Target, a bacterial MaoC-like domain-containing protein: MIENSERRKFETFEALKSEIGNELGISPWHTVDQEQINTFAEATGDHQWIHVDVDRAIKESPYGAPIAHGHLTLSLVPMLISNTIEYLPRTAGINYGLDKVRFMAPVKAGKRVRGRVSLRSAERTNETTVKVLYSTVVEIEGEEKPACVAESIALYLN

Starting minibinder, 89 residues: QPLMTFGDVYNDFSRELKEAARRSGTEGLSAAEKAAIRDQAVRDFLRILRENGNDREAESFEQAVPEVLADNPQADFEDIFNEWYGAQH

This is the structural model for those sequences.
């Protein structure tokens, strides 16, 4: 068994800046199981049958299984990035927003996903703040089409 | 004899569509050729839905197609289906 590598660490802004336009790394696999889907349904109030009614989804869904909410897969992106890289010169991080998001394929219950994380931009906006734009492709194990592609904006305060 | 479930209709259609793509040849089709194949798949799916008595789904899908293509002109049939079906769920 090959052990997973640790997160890629960036000790300085210049080290991060040098990677603009590059893929930063690929996160470990994360299993999206039915328990996680049900928890997300409860947290958001989205209990649509295709997500949480297992027997009905198996019988009647075009996917033959329960599927994760699209927003569940998007909500995993911060964790997938955090498991891929760490920007060390920060005292706080803010999930500032999202630019483009596309939901491209459903994630069936029990499938694994991972984030392929790229750096679209990084800029120092003032003496204490770095603004970073990530592009994350949320891949589904064994599938060509990704679950989602998301552009996310982080502010790192120091 | 009972009609097929919506899921069965989609799965049968999707399987046949993928088999036809495999038989017809290689990658490297132009964007126009891919769009023509996608447009024909849309028409065939609408016909099959109506033949199975899924008239409400057919109308809803038909209305969604131009909306998806406005946002993603390169969408294939599966992209359109997933976006339309996902918007309802």
């Amino acid at each position: 068994m090959i052990e997973n590598s640790e997160r890629r660490k960036f000790e300085t802004f210049e080290a991060l800046k040098s990677e603009i336009g590059n893929e930063l790394g690929i996160s470990p696999w994360h299993t999206v199981d039915q328990e996680q889907i049900n928890t997300f349904a409860e947290a958001t109030g989205d209990h649509q049958w295709i997500h949480v009614d297992v027997d009905r989804a198996i019988k009647e869904s075009p996917y033959g299984a329960p599927i994760a909410h699209g927003h569940l897969t998007l909500s995993l992106v911060p964790m997938l990035i955090s498991n891929t890289i760490e920007y060390l010169p920060r005292t706080a991080g803010i999930n500032y927003g999202l630019d483009k998001v596309r939901f491209m394929a459903p994630v069936k219950a029990g499938k694994r996903v991972r984030g392929r994380v790229s750096l679209r931009s990084a800029e120092r906006t003032n003496e204490t703040t770095v603004k970073v734009l990530y592009s994350t492709v949320v891949e589904i194990e064994g599938e060509e089409k990704p679950a989602c592609v998301a552009e996310s904006i982080a502010l790192y305060l120091n | 004899q009972p009609l097929m479930t919506f899921g069965d209709v989609y799965n049968d259609f999707s399987r046949e569509l993928k088999e036809a793509a495999r038989r017809s040849g290689t990658e490297g089709l132009s964007a126009a050729e891919k769009a023509a194949i996608r447009d024909q798949a849309v028409r065939d799916f609408l016909r099959i839905l109506r033949e199975n008595g899924n008239d409400r789904e057919a109308e809803s899908f038909e209305q969604a197609v131009p909306e998806v293509l406005a946002d993603n002109p390169q969408a294939d049939f599966e992209d359109i289906f997933n976006e339309w079906y996902g918007a309802q769920h």

The site on the target combined Q48 to I50, a helix and loop spanning I58 to I67, a strand and loop spanning K100 to P106, and the loop residue K145. All structures and binding outcomes here were computer predictions, not measurements. Each design was compared with the parent, meaning the best sequence up to that point. Residues below belong to the binder unless marked as the target's.

## Design 1: Q88S

Q88 sat in helix 4, with unknown contacts because the starting binder could not be placed reliably on the target. The binder bearing Q88S was predicted to stick better than the parent, and the edit was kept. S88 only grazed target Q48, too little to explain the gain.

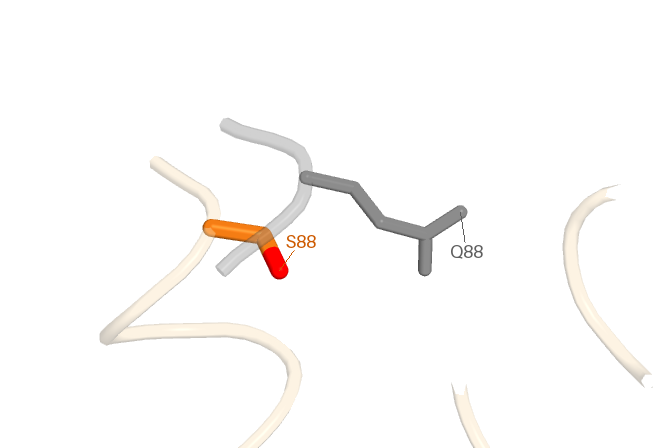
Q88S, with the old side chain gray and the new one orange; target residues, blue in other close-ups, are too distant to be drawn. Here and below, any dashes link polar atoms that lie close in one sampled model; the description keeps to bonds found in a majority of the models.

## Design 2: F81M

F81, in helix 4, rested against target P62 and Y63. Once F81M was in the sequence, predicted affinity was far lower. The binder no longer had a dependable pose, suggesting that flexible methionine could not replace a flat aromatic face against the proline and tyrosine rings.

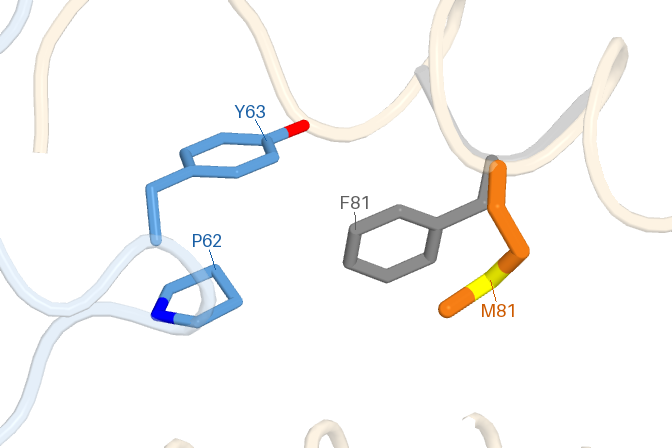
F81M, laid onto the parent's pose, with target P62 and Y63.

## Design 3: D8Q+N11R

In helix 1, D8 had no lasting target contact, while N11 hydrogen-bonded to the backbone of target P62. The prediction was that D8Q+N11R strengthened binding, and both edits were carried forward. Q8 brushed target K59 and E60. R11 hydrogen-bonded to the backbone of target I58 and K59 and lay against target P62 and G64. Elsewhere, D76 gained a salt bridge to target K145, and F6 left target P62. Arginine's reach plausibly helped, but neither edit was tested alone.

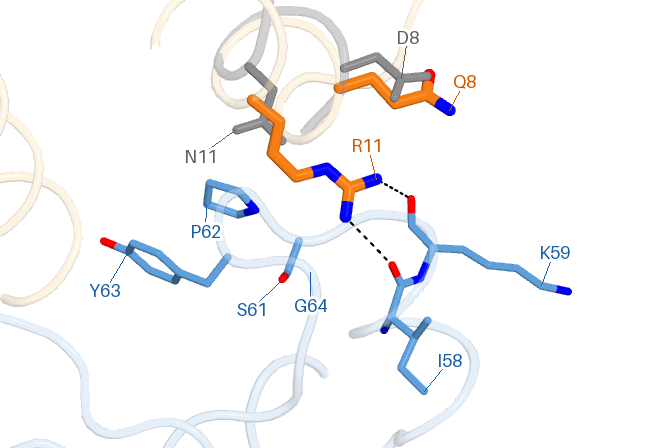
D8Q+N11R with target I58, K59 and S61 to G64.

## Design 4: N82W+Y85M

In helix 4, N82 hydrogen-bonded to target Y63 and touched target P106, while Y85 packed against target I50, P62 and Y63. After N82W+Y85M, the binder was expected to bind far more loosely. It could not be positioned with confidence. Crowding by tryptophan, loss of the tyrosine ring, or both may have been responsible.

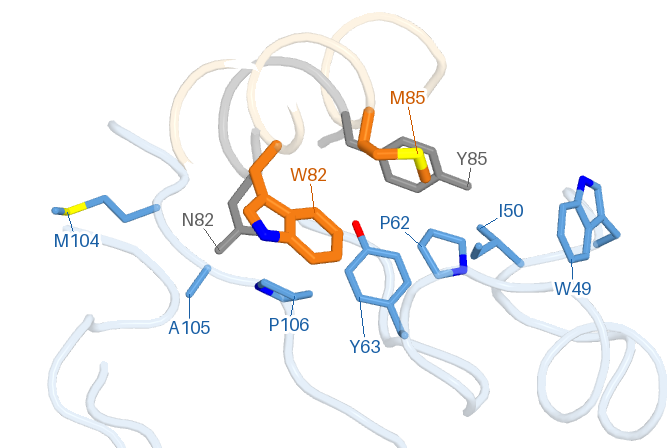
N82W+Y85M with target I50, P62, Y63 and M104 to P106.

## Design 5: Y85L

Y85L alone replaced the ring lying against target I50, P62 and Y63. Relative to the parent, modelled binding deteriorated. L85 reached only target Y63, and G7 lost a backbone hydrogen bond to target E60, although F6 returned to target P62. Leucine probably covered too little of this nonpolar patch.

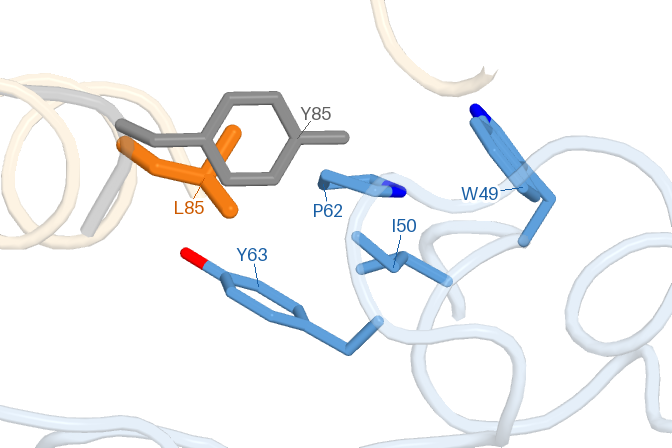
Y85L with target W49, I50, P62 and Y63.

## Design 6: E78R

E78, in helix 4, leaned on target K145. With E78R, the binder was predicted to stick about as well as the parent, which was retained. R78 made no stable contact, the salt bridge from D76 to target K145 disappeared, and F6 met target P62. Tolerance of a charge reversal suggested that E78 contributed little.

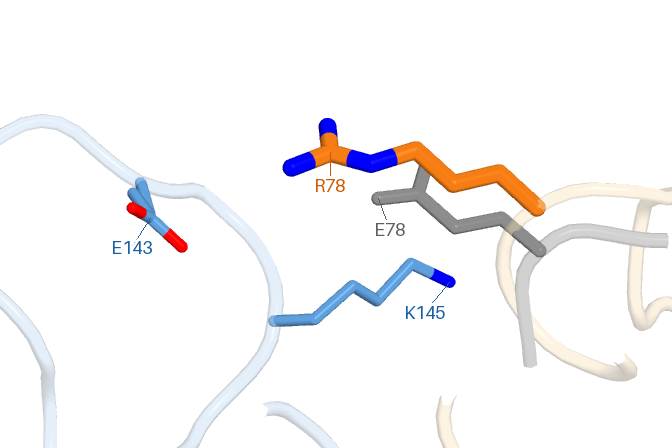
E78R with target E143 and K145.

## Design 7: D79Q

D79, also in helix 4, packed against target K145 and formed a salt bridge with it. With D79Q in place, computed affinity was essentially unchanged, and the edit was not kept. Neutral Q79 preserved the packing without the bridge. Surface ion pairs compete with water, which may explain why this one was dispensable.

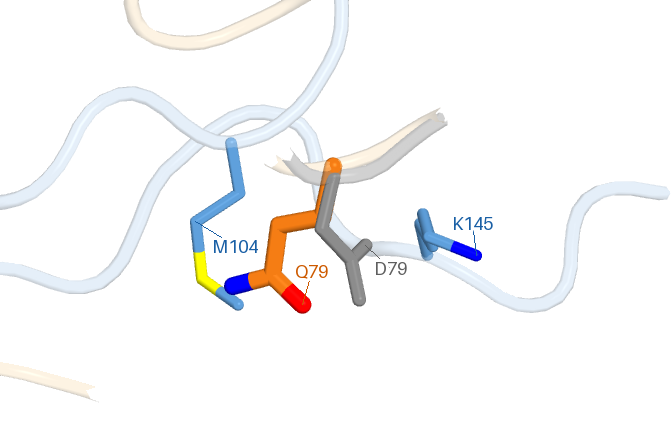
D79Q with target M104 and K145.

## Design 8: E78F

E78F put an aromatic ring where glutamate had touched target K145. The calculation suggested that it left binding about the same, so the parent stood. F78 found no steady partner, while G7 lost its backbone hydrogen bond to target E60 and D76 its bridge to target K145. Position 78 again seemed peripheral.

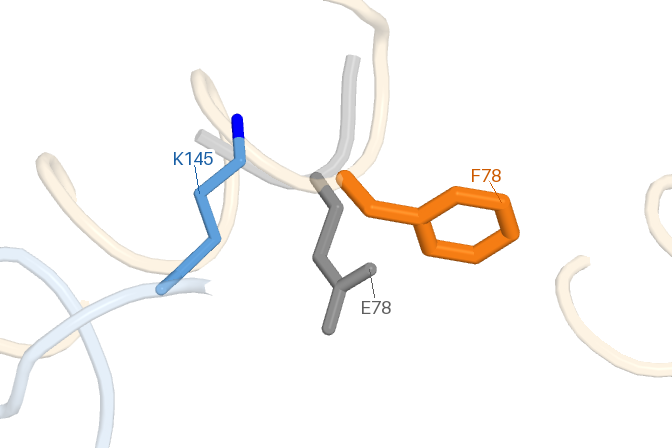
E78F with target K145.

## Design 9: H89Q

The C-terminal H89 packed against target I50, and its backbone hydrogen-bonded to target H51. After H89Q, the binder was expected to bind tighter, and it became the parent. Q89 stayed against target I50, but its backbone now bonded to target Q48, and Y85 lost touch with target I50. Slimmer glutamine may have let the tail settle more favorably.

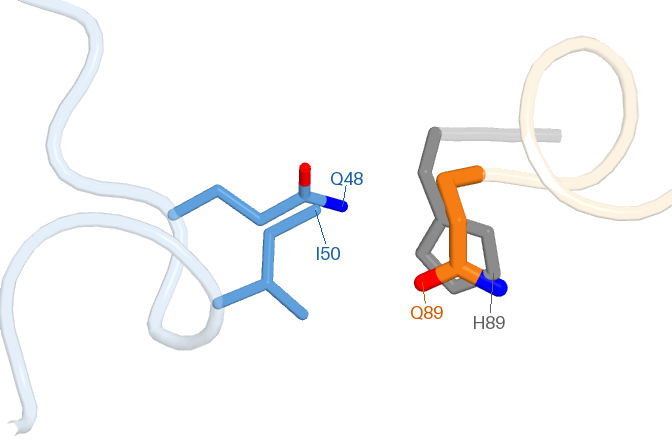
H89Q, with the old binder laid onto the new pose, beside target Q48 and I50.

## Design 10: N82I

N82I removed the helix 4 amide that hydrogen-bonded to target Y63. Against the parent, predicted binding declined. I82 packed against target M104, A105 and P106, and Y85 regained target I50, while D79 stopped packing against target K145. The added nonpolar contact apparently did not repay the lost hydrogen bond.

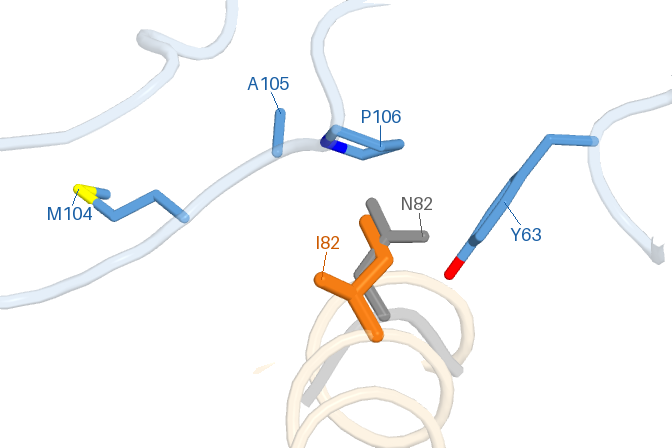
N82I with target Y63, M104, A105 and P106.

## Design 11: E83L

E83, in helix 4, formed a salt bridge with target R102. The binder carrying E83L held on about as well as the parent in the prediction, and the edit was set aside. L83 just skimmed target F103, while Y85 regained target I50 and Q89 added a hydrogen bond to target Q48. Either the bridge mattered little or these gains offset its loss.

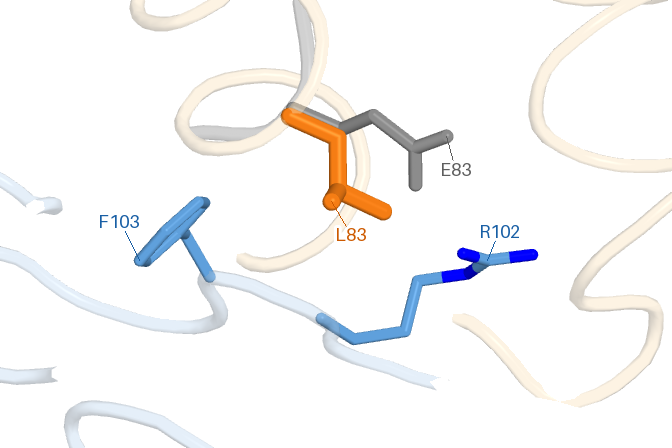
E83L with target R102 and F103.

## Design 12: F81L

F81L exchanged the ring on target P62 and Y63 for a branched aliphatic side chain. Once it was in the sequence, modelled affinity was much lower. As with methionine, no reliable pose emerged, so this position seemed to need phenylalanine's size and flat shape as well as its hydrophobicity.

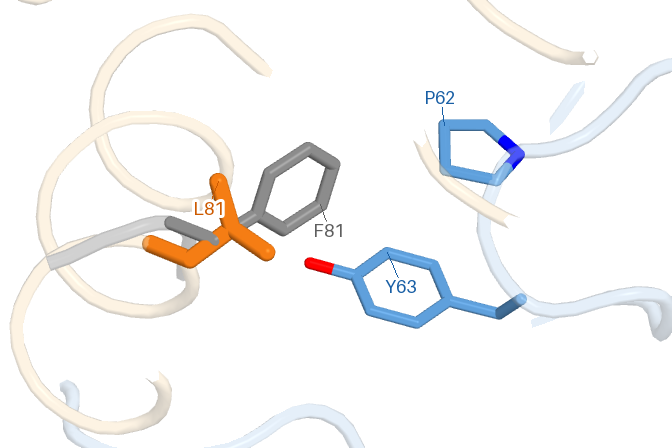
F81L with target P62 and Y63.

## Design 13: R11K

R11 reached from helix 1 to the backbone of target I58 and K59, and lay against target P62 and G64. The forecast was that R11K weakened binding. K11 kept only the packing against target P62. Elsewhere, the Q89 backbone switched from target Q48 to target H51, E78 left target K145, and D71 met target R102. Positive charge alone seemed insufficient, probably because arginine's broad guanidinium group can span neighboring backbone carbonyls.

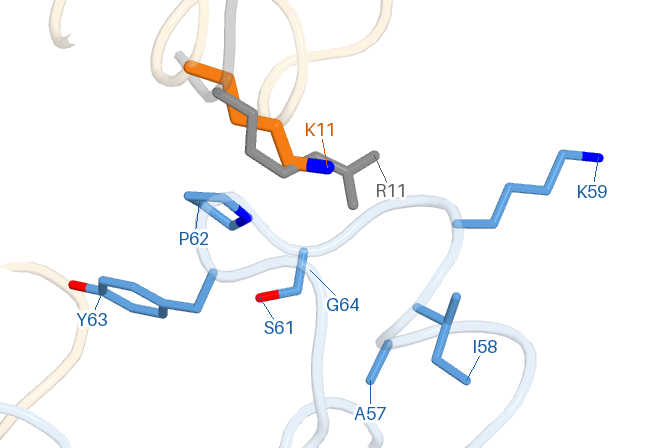
R11K with target A57 to K59 and S61 to G64.

## Design 14: Y85V

In this parent, Y85 rested on target P62 and Y63. After Y85V, the binder was predicted to bind much more loosely. V85 touched only target Y63. D79 lost its packing against target K145 and Q89 its backbone bond to target Q48, though F6 gained target P62. Valine is shorter than leucine and less suited to a helix, which could explain the heavier penalty.

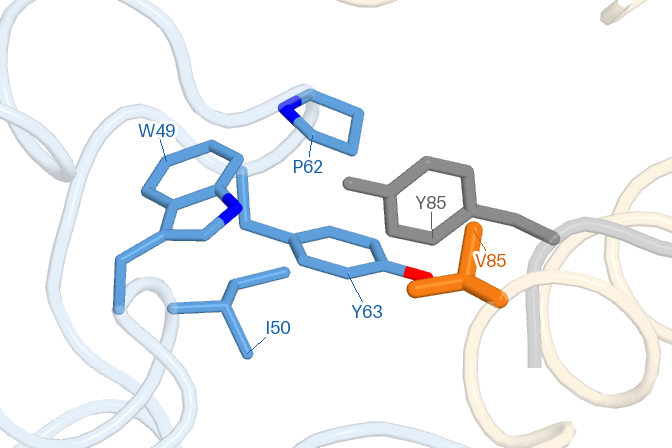
Y85V with target W49, I50, P62 and Y63.

## Design 15: T5N+D76W

Both edits fell in loops, where T5 lightly touched target E60 and D76 formed a salt bridge with target K145. Relative to the parent, computed binding worsened. N5 packed against target E60, but W76 had no lasting contact. Among other shifts, E83 traded its bridge to target R102 for packing against target M104, E78 left target K145, and Q89 lost its bond to target Q48. The polar losses may have added up, though neither edit could be blamed individually.

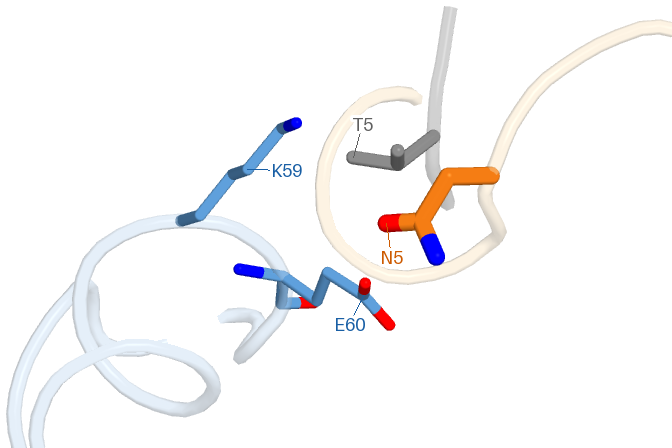
T5N with target K59 and E60.

## Design 16: N82Q+Q89M

N82 hydrogen-bonded to target Y63, while Q89 touched target I50 and bonded through its backbone to target Q48. The binder bearing N82Q+Q89M was predicted to stick far worse than the parent. Both new residues preserved those contacts and added packing, and Y85 regained target I50. However, R11 lost its bond to target I58, and E78 left target K145. The contacts did not clearly explain so large a drop, or which edit caused it.

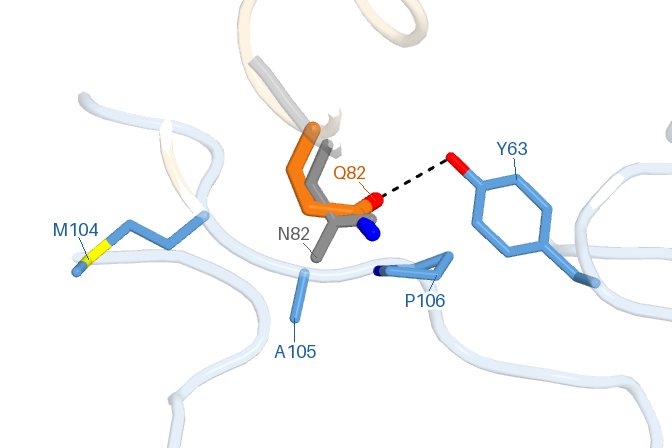
N82Q with target Y63, M104, A105 and P106.

## Design 17: G86L

G86, in helix 4, made no consistent contact with the target. Once G86L was in the sequence, predicted affinity was higher, and the edit was kept. L86 packed against target A105, while D79 lost its packing against target K145. Leucine probably covered an unused nonpolar spot, and may also have steadied the helix, since glycine is a poor helix former.

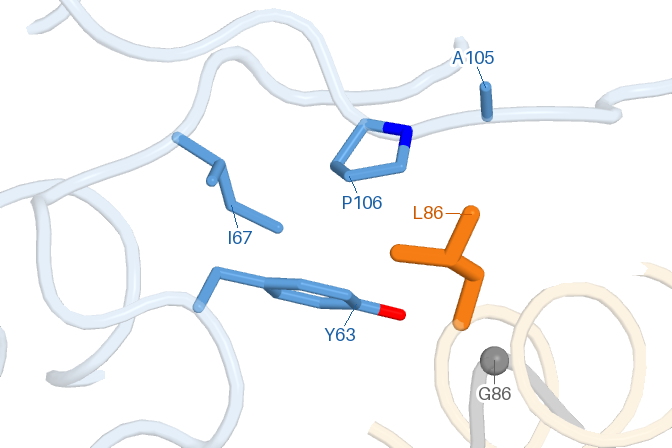
G86L with target Y63, I67, A105 and P106.

## Design 18: R11Y

R11Y replaced the arginine that bonded to the backbone of target I58 and K59 and lay along target P62 and G64. The prediction was that it greatly weakened binding. Y11 merely grazed target P62, suggesting that a rigid ring could not follow arginine's path to the backbone.

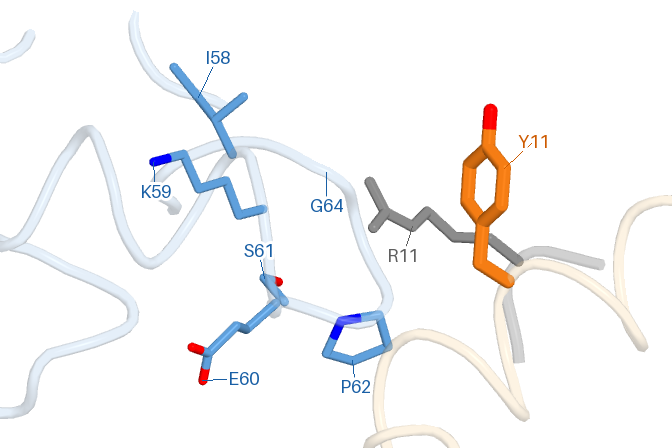
R11Y with target I58 to P62 and G64.

## What the predictions favored

The best overall was design 17, carrying D8Q+N11R+G86L+Q88S+H89Q. It had a confidently modelled interface and was predicted to bind far better than the start.

Its sequence: QPLMTFGQVYRDFSRELKEAARRSGTEGLSAAEKAAIRDQAVRDFLRILRENGNDREAESFEQAVPEVLADNPQADFEDIFNEWYLASQ

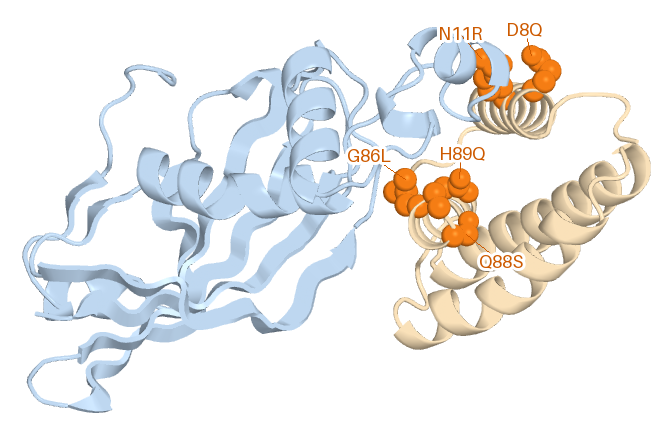
The whole final complex, with the target pale blue, the binder pale orange and side chains that differ from the start as orange spheres.

The predictions favored a binder centered on target P62 and Y63. Aromatic F81 and Y85 packed against both, with Y10 also on target P62. Around this core they preferred a short amide at 82, which in the best design hydrogen-bonded to target Y63 and the backbone of target M104, and arginine at 11 to hold the backbone of target I58 and K59. Toward the tail, they favored leucine at 86 against target A105, serine at 88, and glutamine at 89 beside target Q48 and I50.

Acidic residues completed the interface, with D71 and E83 pairing with target R102, and D76 and D79 with target K145. This region seemed more forgiving, as single edits at 78, 79 and 83 made little difference. The edits to avoid, by these predictions, were aliphatic replacements at 81 or 85, lysine or tyrosine at 11, and isoleucine at 82. Glutamine and tryptophan at 82 were also suspect, though each was tried only alongside another edit.